Q: The target is an archaeal PadR family transcriptional regulator: MFNEGKEKPLRRLKRKTTVENLWIYILKLLSEKPMYAYQLNRDIRDRFGFEIGSVSAYIVLYKLKNSGYVDIEWRNEGRPRKYYRITGSGRRLLKEGRAYMKKLIKMLE

The starting binder is a nanobody: QVQLVESGGGVVQAGGSLRLSCAASGSLSNYILMAWYRQAPGNVRRLVAAIFVDETDGNYEDSVRGRFTISRDNAENTVSLQMNSLKPEDTAIYYCNVVLDLGGRVSYRGSWGQGTQVTVSS

Here is the predicted structure of the unmutated complex.
């Protein structure tokens, strides 16, 4: 709380638009292909250049699944592995999220 | 606050098995996820396995997949980690923790406990 009050404005903006809104980055990755949770954790760092907690993707996936934005697809890779797949509702949310970010940038121009 | 106590560690030969247990001493009414972590000497604590409140199958780090099984007992508020085909590189202190859904916000509950030592000799 008080440490956040000492945070520089740009650093706060970066945090609020990345780790604290991880859902949009997860939906973006899942819009390209189904993925398992450990893969998402790694790919967030590699693709978008920011770090997340070891269970952060799991938590967000749970919430997205329960809200109908992703569902589960089991694949046999010698043994069953749980893959997450974006739904039609998830694709609409991703589109809406991107549109909102574009709107904010436009308003600041 | 929820207190979590790990048990079941010990010294075992490579190829052997151990079953770890994690008992909660408080209410877990709003948990989303229970997880096992491990910390080898000189390394950071890493996630090993996790299980969601509404699922019976776990999620695993690649190095333990097929050898470790996470399970939970909702009636006893416990989570277990069955570890088979143990290797020397599995040597670590093992910790459990939970993730809670507090009114739409996600938060860890409780502090890290002392853990339970697992030592796998060759």
């Amino acid at each position: 709380m008080f440490n956040e009050g000492k945070e520089k404005p740009l650093r706060r903006l970066k945090r609020k638009t990345t780790v604290e809104n991880l859902w949009i980055y997860i939906l973006k990755l899942l819009s390209e292909k189904p993925m398992y949770a450990y893969q998402l954790n790694r790919d967030i760092r590699d693709r978008f250049g920011f770090e997340i907690g070891s269970v952060s993707a799991y938590i967000v996936l749970y919430k997205l699944k329960n809200s109908g934005y992703v569902d589960i697809e089991w694949r046999n890779e010698g043994r069953p592995r749980k893959y997450y797949r974006i739904t039609g509702s998830g694709r609409r949310l991703l589109k809406e999220g991107r549109a909102y970010m574009k709107k904010l940038i436009k308003m600041l121009e | 606050q929820v207190q979590l106590v790990e048990s079941g560690g010990g010294v075992v030969q490579a190829g052997g098995s151990l079953r770890l247990s994690c008992a909660a001493s408080g209410s877990l009414s709003n948990y989303i996820l229970m997880a096992w972590y491990r910390q080898a000497p000189g390394n950071v604590r890493r996630l090993v396995a996790a299980i969601f409140v509404d699922e019976t199958d776990g999620n695993y780090e690649d190095s333990v997949r097929g050898r470790f099984t996470i399970s939970r007992d909702n009636a006893e508020n416990t989570v277990s980690l069955q570890m088979n085909s143990l290797k020397p590189e599995d040597t670590a202190i093992y910790y459990c923790n939970v993730v809670l859904d507090l009114g739409g916000r996600v938060s860890y509950r409780g502090s890290w406990g002392q853990g339970t030592q697992v030592t796998v000799s060759s």

Where do they meet?

A: Mainly along a target helix bearing Val55, Tyr58, Ile59, Tyr62 and Lys63, and on nearby strands bearing Trp74, Arg81 and Lys82. The nanobody uses its three binding loops (CDRs) and some framework, numbered sequentially here. All structures and binding outcomes are computer predictions, not measurements.

Q: What comes of changing the binder's aspartate 54 to asparagine in CDR2 and arginine 105 to valine in CDR3?

A: Predicted affinity holds about level, so the starting design remains the incumbent, the best so far. Position 54 gives up its salt bridge to target Lys65, while neither residue at 105 makes steady contact.

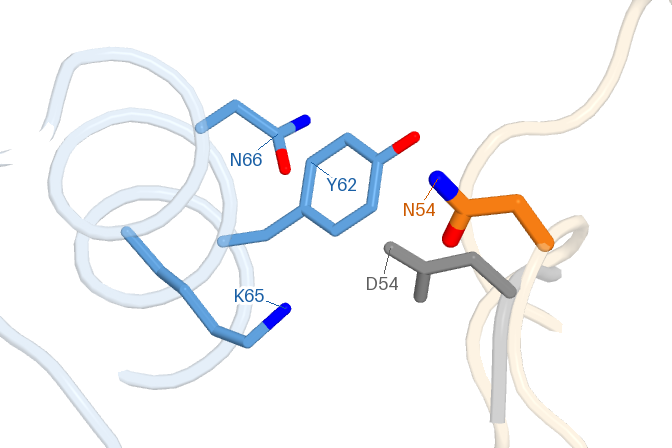
Aspartate 54 to asparagine near target Tyr62, Lys65 and Asn66, with the old side chain gray, the new orange and target residues blue. Each close-up shows one of several predicted models, with close polar atoms joined by dashes; some don't hold up in repeat predictions, and the text doesn't count them.

Q: And valine 99 to isoleucine, in CDR3?

A: It ranks about the same. Either side chain rests against target Ile59, and the extra carbon finds no new partner.

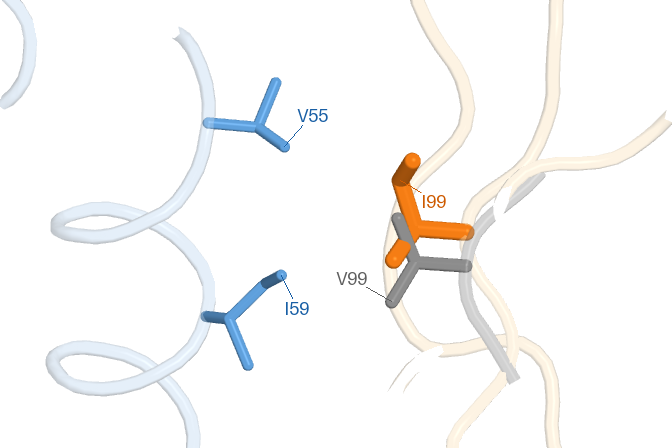
Valine 99 to isoleucine, with target Val55 and Ile59.

Q: How about phenylalanine 52 to arginine in CDR2, with valine 106 to glutamate in CDR3?

A: This is a far poorer predicted binder, with no reliable placement on the target. Phe52 lay against target Tyr58 and Tyr62, and Val106 against target Ile59. Putting charges into these hydrophobic contacts is probably costly, though either change could be responsible.

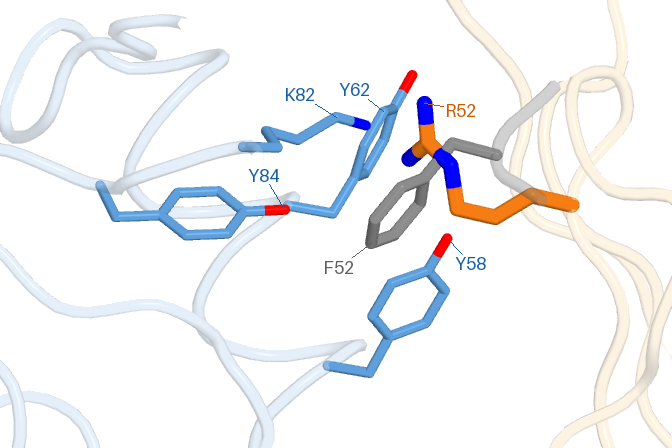
Phenylalanine 52 to arginine, with target Tyr58, Tyr62, Lys82 and Tyr84.

Q: Aspartate 54 to glutamine?

A: The ranking hardly moves. Glutamine only grazes target Tyr62, and the salt bridge to target Lys65 again seems dispensable.

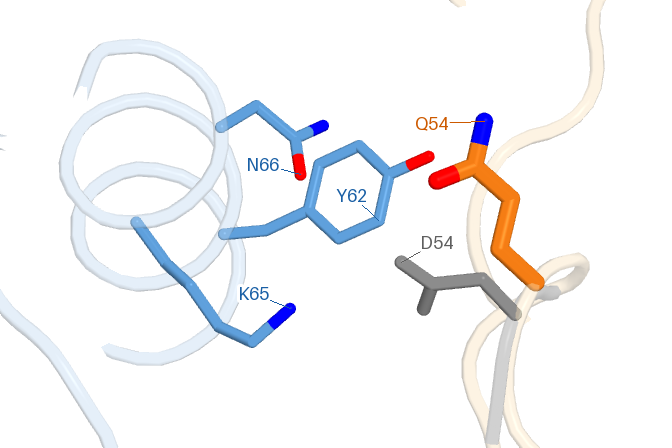
Aspartate 54 to glutamine, with target Tyr62, Lys65 and Asn66.

Q: What does aspartate 57 to tyrosine do in CDR2?

A: Predicted affinity is essentially unchanged. The ring leans on target Trp74 as aspartate did, while binder Glu55 loses its salt bridge to target Lys65.

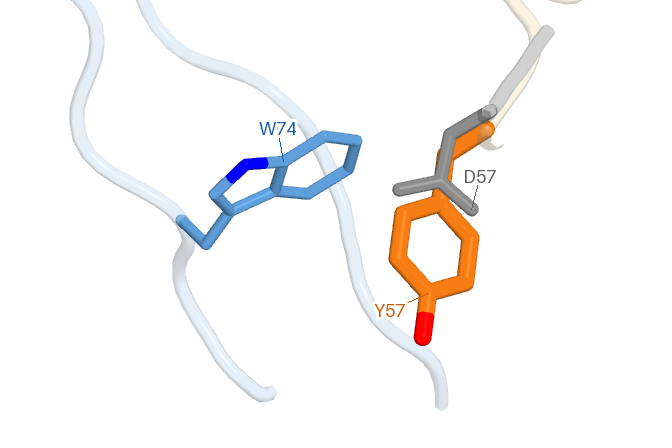
Aspartate 57 to tyrosine, with target Trp74.

Q: Phenylalanine 52 to tryptophan?

A: That is expected to hurt. Tryptophan keeps target Tyr58 and Tyr62 and adds Leu61 and Tyr84, so the contacts don't explain the decline. The larger ring may fit less comfortably.

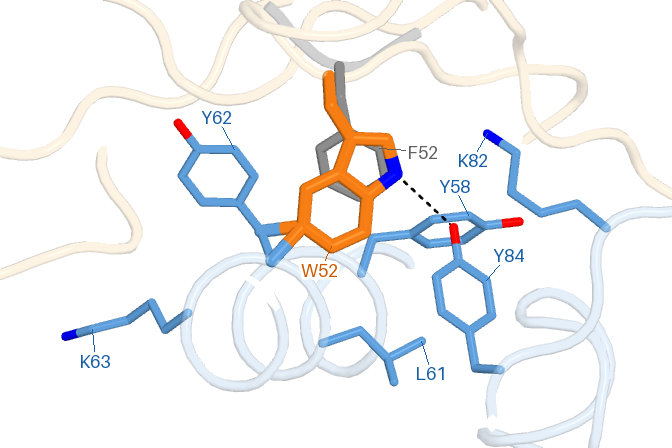
Phenylalanine 52 to tryptophan, with target Tyr58, Leu61, Tyr62 and Tyr84.

Q: Arginine 105 to tryptophan?

A: Predicted affinity rises, and this becomes the incumbent. Arginine had no steady partner, whereas tryptophan settles against target Trp23, Val60, Lys63 and Leu64. Its broad ring probably buries a largely hydrophobic patch that was unused. Binder Asp101 also gains a salt bridge to target Lys63.

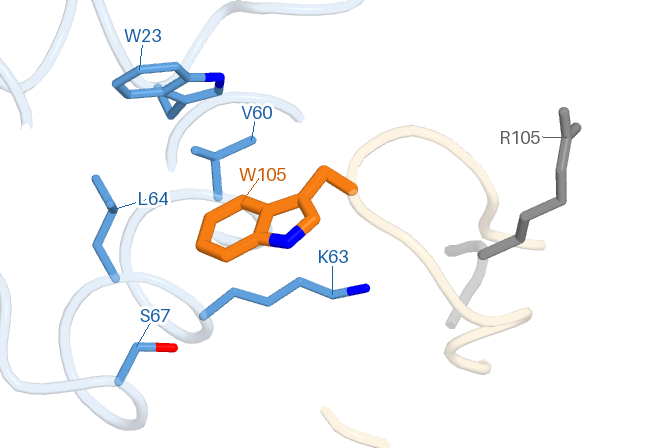
Arginine 105 to tryptophan, with target Trp23, Val60, Lys63 and Leu64 and the old binder laid onto the new pose.

Q: What about isoleucine 32 to tryptophan in CDR1, plus tyrosine 108 to leucine in CDR3?

A: The design ranks worse. Ile32 touched target Ile59 and Tyr62, while Tyr108 touched target Val55 and Ile59 and hydrogen-bonded to Ser56. Neither replacement holds a steady contact, and their effects can't be separated.

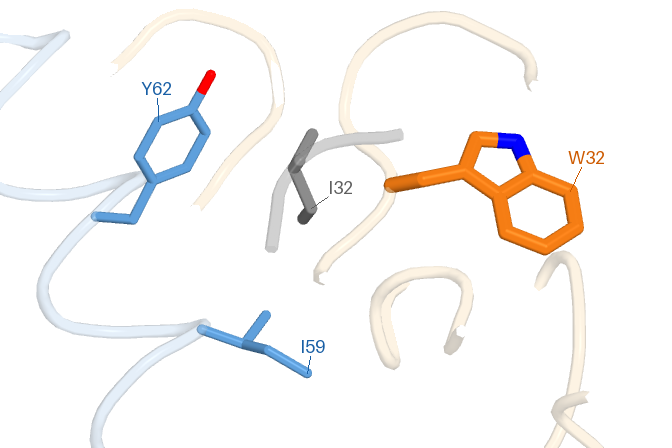
Isoleucine 32 to tryptophan, with target Ile59 and Tyr62.

Q: Aspartate 54 to isoleucine?

A: It is predicted to bind more weakly. Contact with target Tyr62 replaces the salt bridge to Lys65. Since asparagine and glutamine lost that bridge harmlessly, a branched, nonpolar side chain may simply suit this loop position poorly.

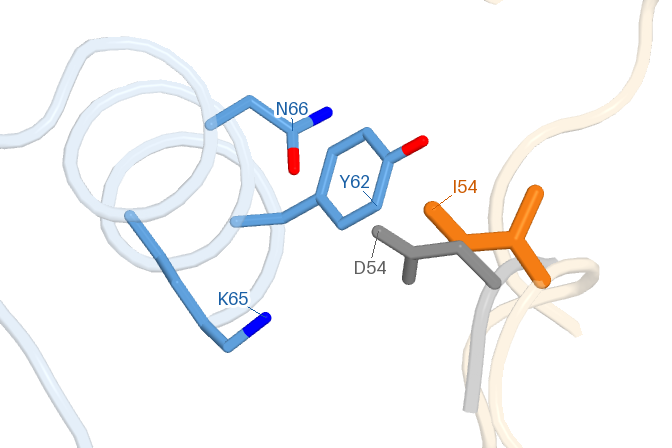
Aspartate 54 to isoleucine, with target Tyr62, Lys65 and Asn66.

Q: Tyrosine 108 to asparagine?

A: Predicted binding stays much the same. Asparagine still meets target Ile59 but loses Val55 and the hydrogen bond to Ser56, suggesting the ring is not essential.

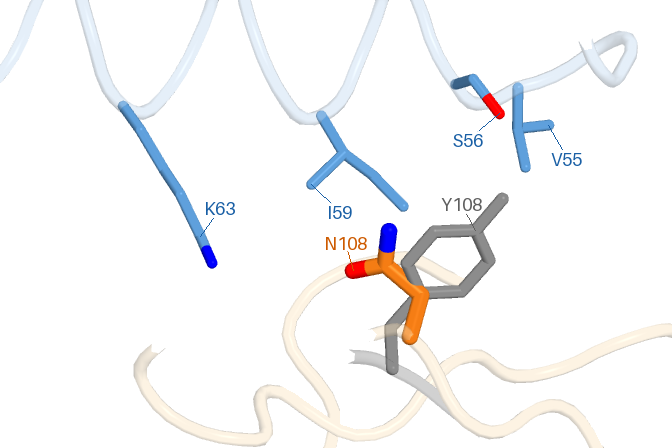
Tyrosine 108 to asparagine, with target Val55, Ser56, Ile59 and Lys63.

Q: In CDR3, aspartate 101 to proline together with glycine 104 to lysine?

A: Predicted affinity falls. Position 104 keeps its backbone hydrogen bond to target Lys63, but the salt bridge from 101 goes, and binder Trp105 leaves target Trp23. Adding proline or removing glycine could distort the loop.

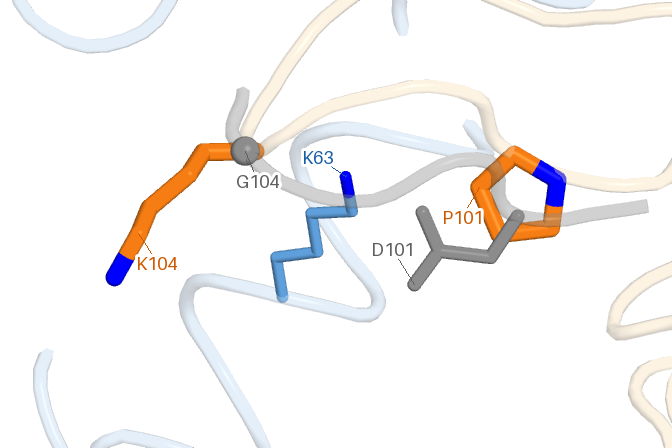
Aspartate 101 to proline and glycine 104 to lysine, with target Lys63.

Q: In CDR2, glycine 58 to proline with asparagine 59 to serine?

A: The pair is expected to hurt. In the incumbent, Asn59 lies against target Tyr58 and hydrogen-bonds to Tyr84; serine loses that bond and only skims Tyr58. Proline, like glycine, just brushes target Lys82, but may constrain the backbone.

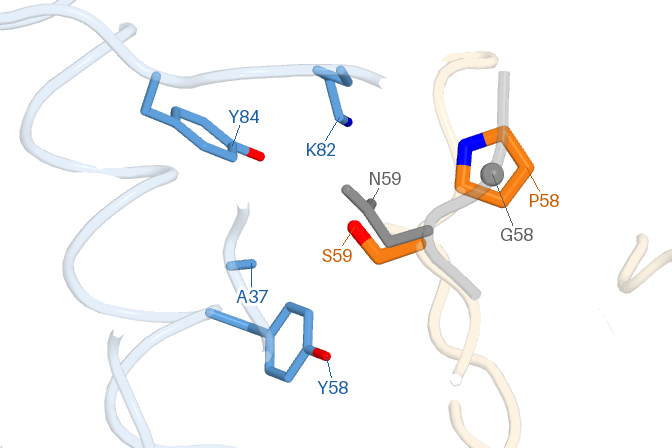
Glycine 58 to proline and asparagine 59 to serine, with target Ala37, Tyr58, Lys82 and Tyr84.

Q: Asparagine 59 to aspartate?

A: This is a better predicted binder and takes over as incumbent. Aspartate trades the bond to target Tyr84 for hydrogen bonds to target Tyr58 and the backbone of Tyr38, plausibly because both carboxylate oxygens are good acceptors. Binder Leu33 also gains contact with target Tyr58, and binder Leu47 with target Tyr38 and Val55.

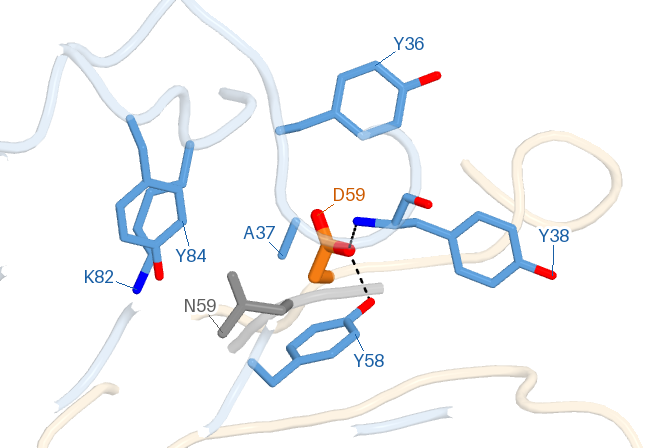
Asparagine 59 to aspartate, with target Tyr38, Tyr58 and Tyr84.

Q: Then aspartate 59 to threonine?

A: It ranks worse. Threonine still touches target Tyr58, but aspartate's hydrogen bonds vanish, as do the contacts of binder Leu33 with target Tyr58 and binder Leu47 with target Tyr38.

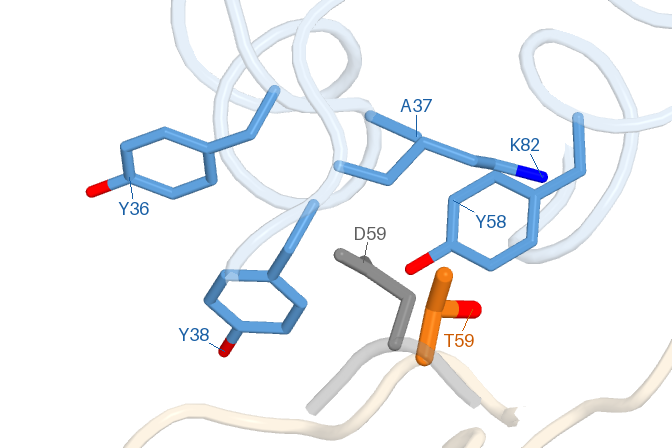
Aspartate 59 to threonine, with target Tyr38 and Tyr58.

Q: Valine 99 to tyrosine?

A: The prediction shows no real difference. The contact shifts from target Ile59 to Val55, exchanging one hydrophobic partner for another.

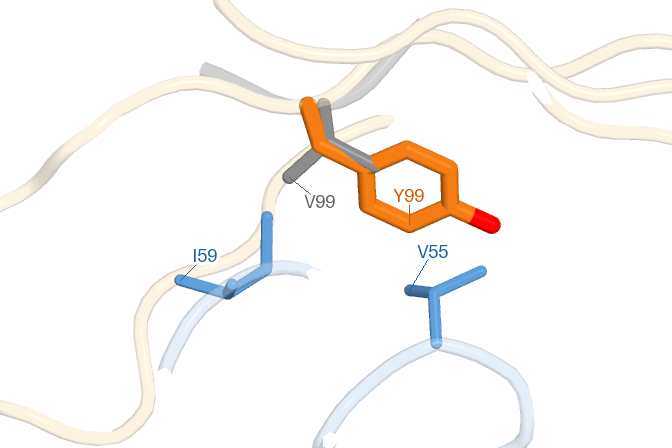
Valine 99 to tyrosine, with target Val55 and Ile59.

Q: Leucine 33 to tyrosine, in CDR1?

A: Weaker binding is predicted. Both residues touch target Val55, Tyr58 and Ile59, but binder Leu47 now loses target Tyr38 and Val55, and binder Tyr37 loses target Ser54. The bulkier ring may push the framework away.

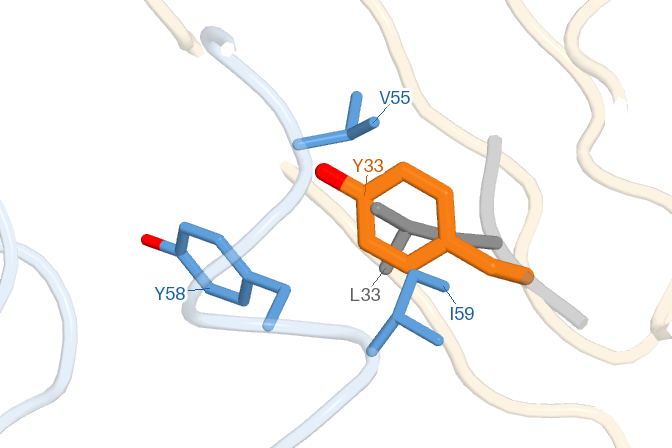
Leucine 33 to tyrosine, with target Val55, Tyr58 and Ile59.

Q: Aspartate 59 to serine?

A: Predicted affinity falls. Like threonine, serine stays against target Tyr58 without hydrogen-bonding to it or to Tyr38. A short hydroxyl side chain apparently cannot stand in for the carboxylate.

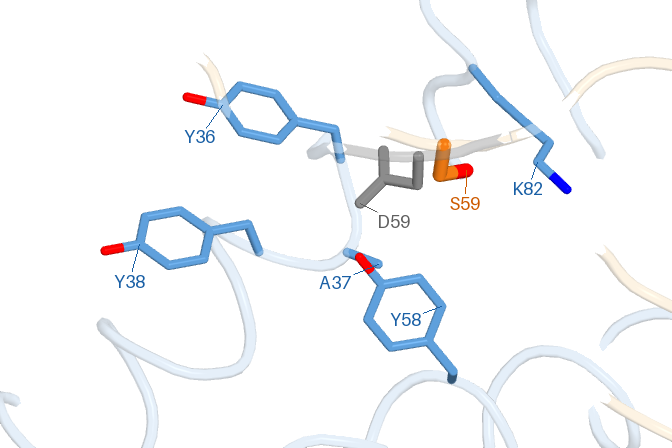
Aspartate 59 to serine, with target Tyr38 and Tyr58.

Q: Aspartate 101 to glycine?

A: It ranks level with the incumbent. The salt bridge to target Lys63 disappears, but the backbone of binder Leu102 bonds to that residue and binder Trp105 reaches target Tyr69, perhaps compensating.

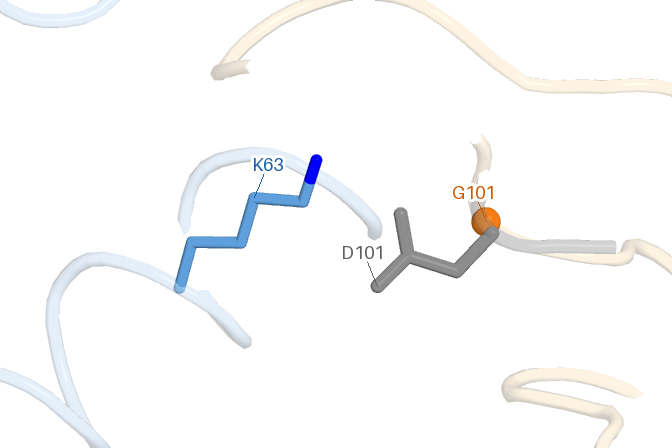
Aspartate 101 to glycine, with target Lys63.

Q: Aspartate 57 to glutamate, with valine 99 to asparagine?

A: This design is predicted to bind more tightly and becomes the incumbent. Glutamate keeps the contact with target Trp74, while asparagine only grazes target Val55 and Ile59. Elsewhere, binder Phe68 gains a backbone hydrogen bond to target Arg79, and binder Tyr108 meets target Val55. The changed residues' own contacts don't explain the gain, and neither can be credited alone.

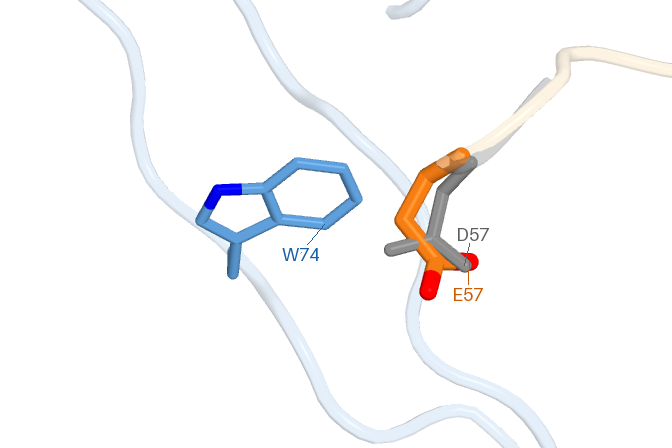
Aspartate 57 to glutamate, with target Trp74.

Q: Which design is best overall?

A: That one, which ranks far better than the start and has a confidently predicted interface. It carries arginine 105 to tryptophan, asparagine 59 to aspartate, aspartate 57 to glutamate and valine 99 to asparagine.

Its sequence is: QVQLVESGGGVVQAGGSLRLSCAASGSLSNYILMAWYRQAPGNVRRLVAAIFVDETEGDYEDSVRGRFTISRDNAENTVSLQMNSLKPEDTAIYYCNVNLDLGGWVSYRGSWGQGTQVTVSS

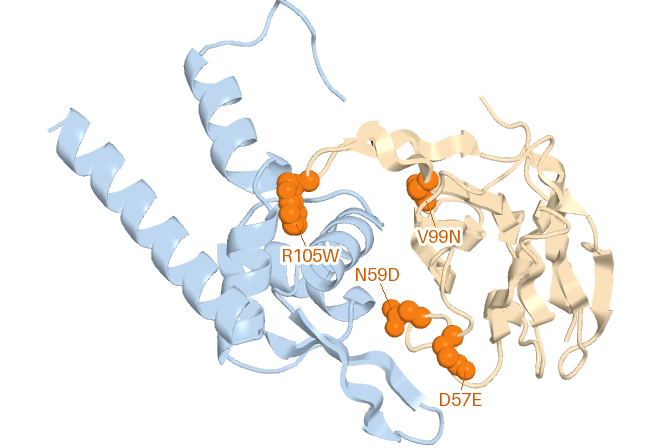
The final complex, target pale blue and binder pale orange, with side chains that differ from the start as orange spheres.

Q: What does this target want from a binder?

A: The predictions favor hydrophobic cover for the target helix from Val55 to Tyr62, supplied by binder Ile32, Leu33, Leu47 and Phe52. They favor tryptophan at binder position 105, beside target Lys63 and Leu64, and aspartate at 59, accepting hydrogen bonds from target Tyr58 and the Tyr38 backbone. Glu57 and Asn99 are supported only as a pair.

Binder positions 99 and 108 allow some variety, and the salt bridges from 54 and 101 appear expendable. The predictions argue against larger rings at 33 and 52, isoleucine at 54, and serine or threonine at 59. Charges at 52 and 106, tryptophan at 32 and prolines at 58 and 101 also look risky, though each appears only alongside another change.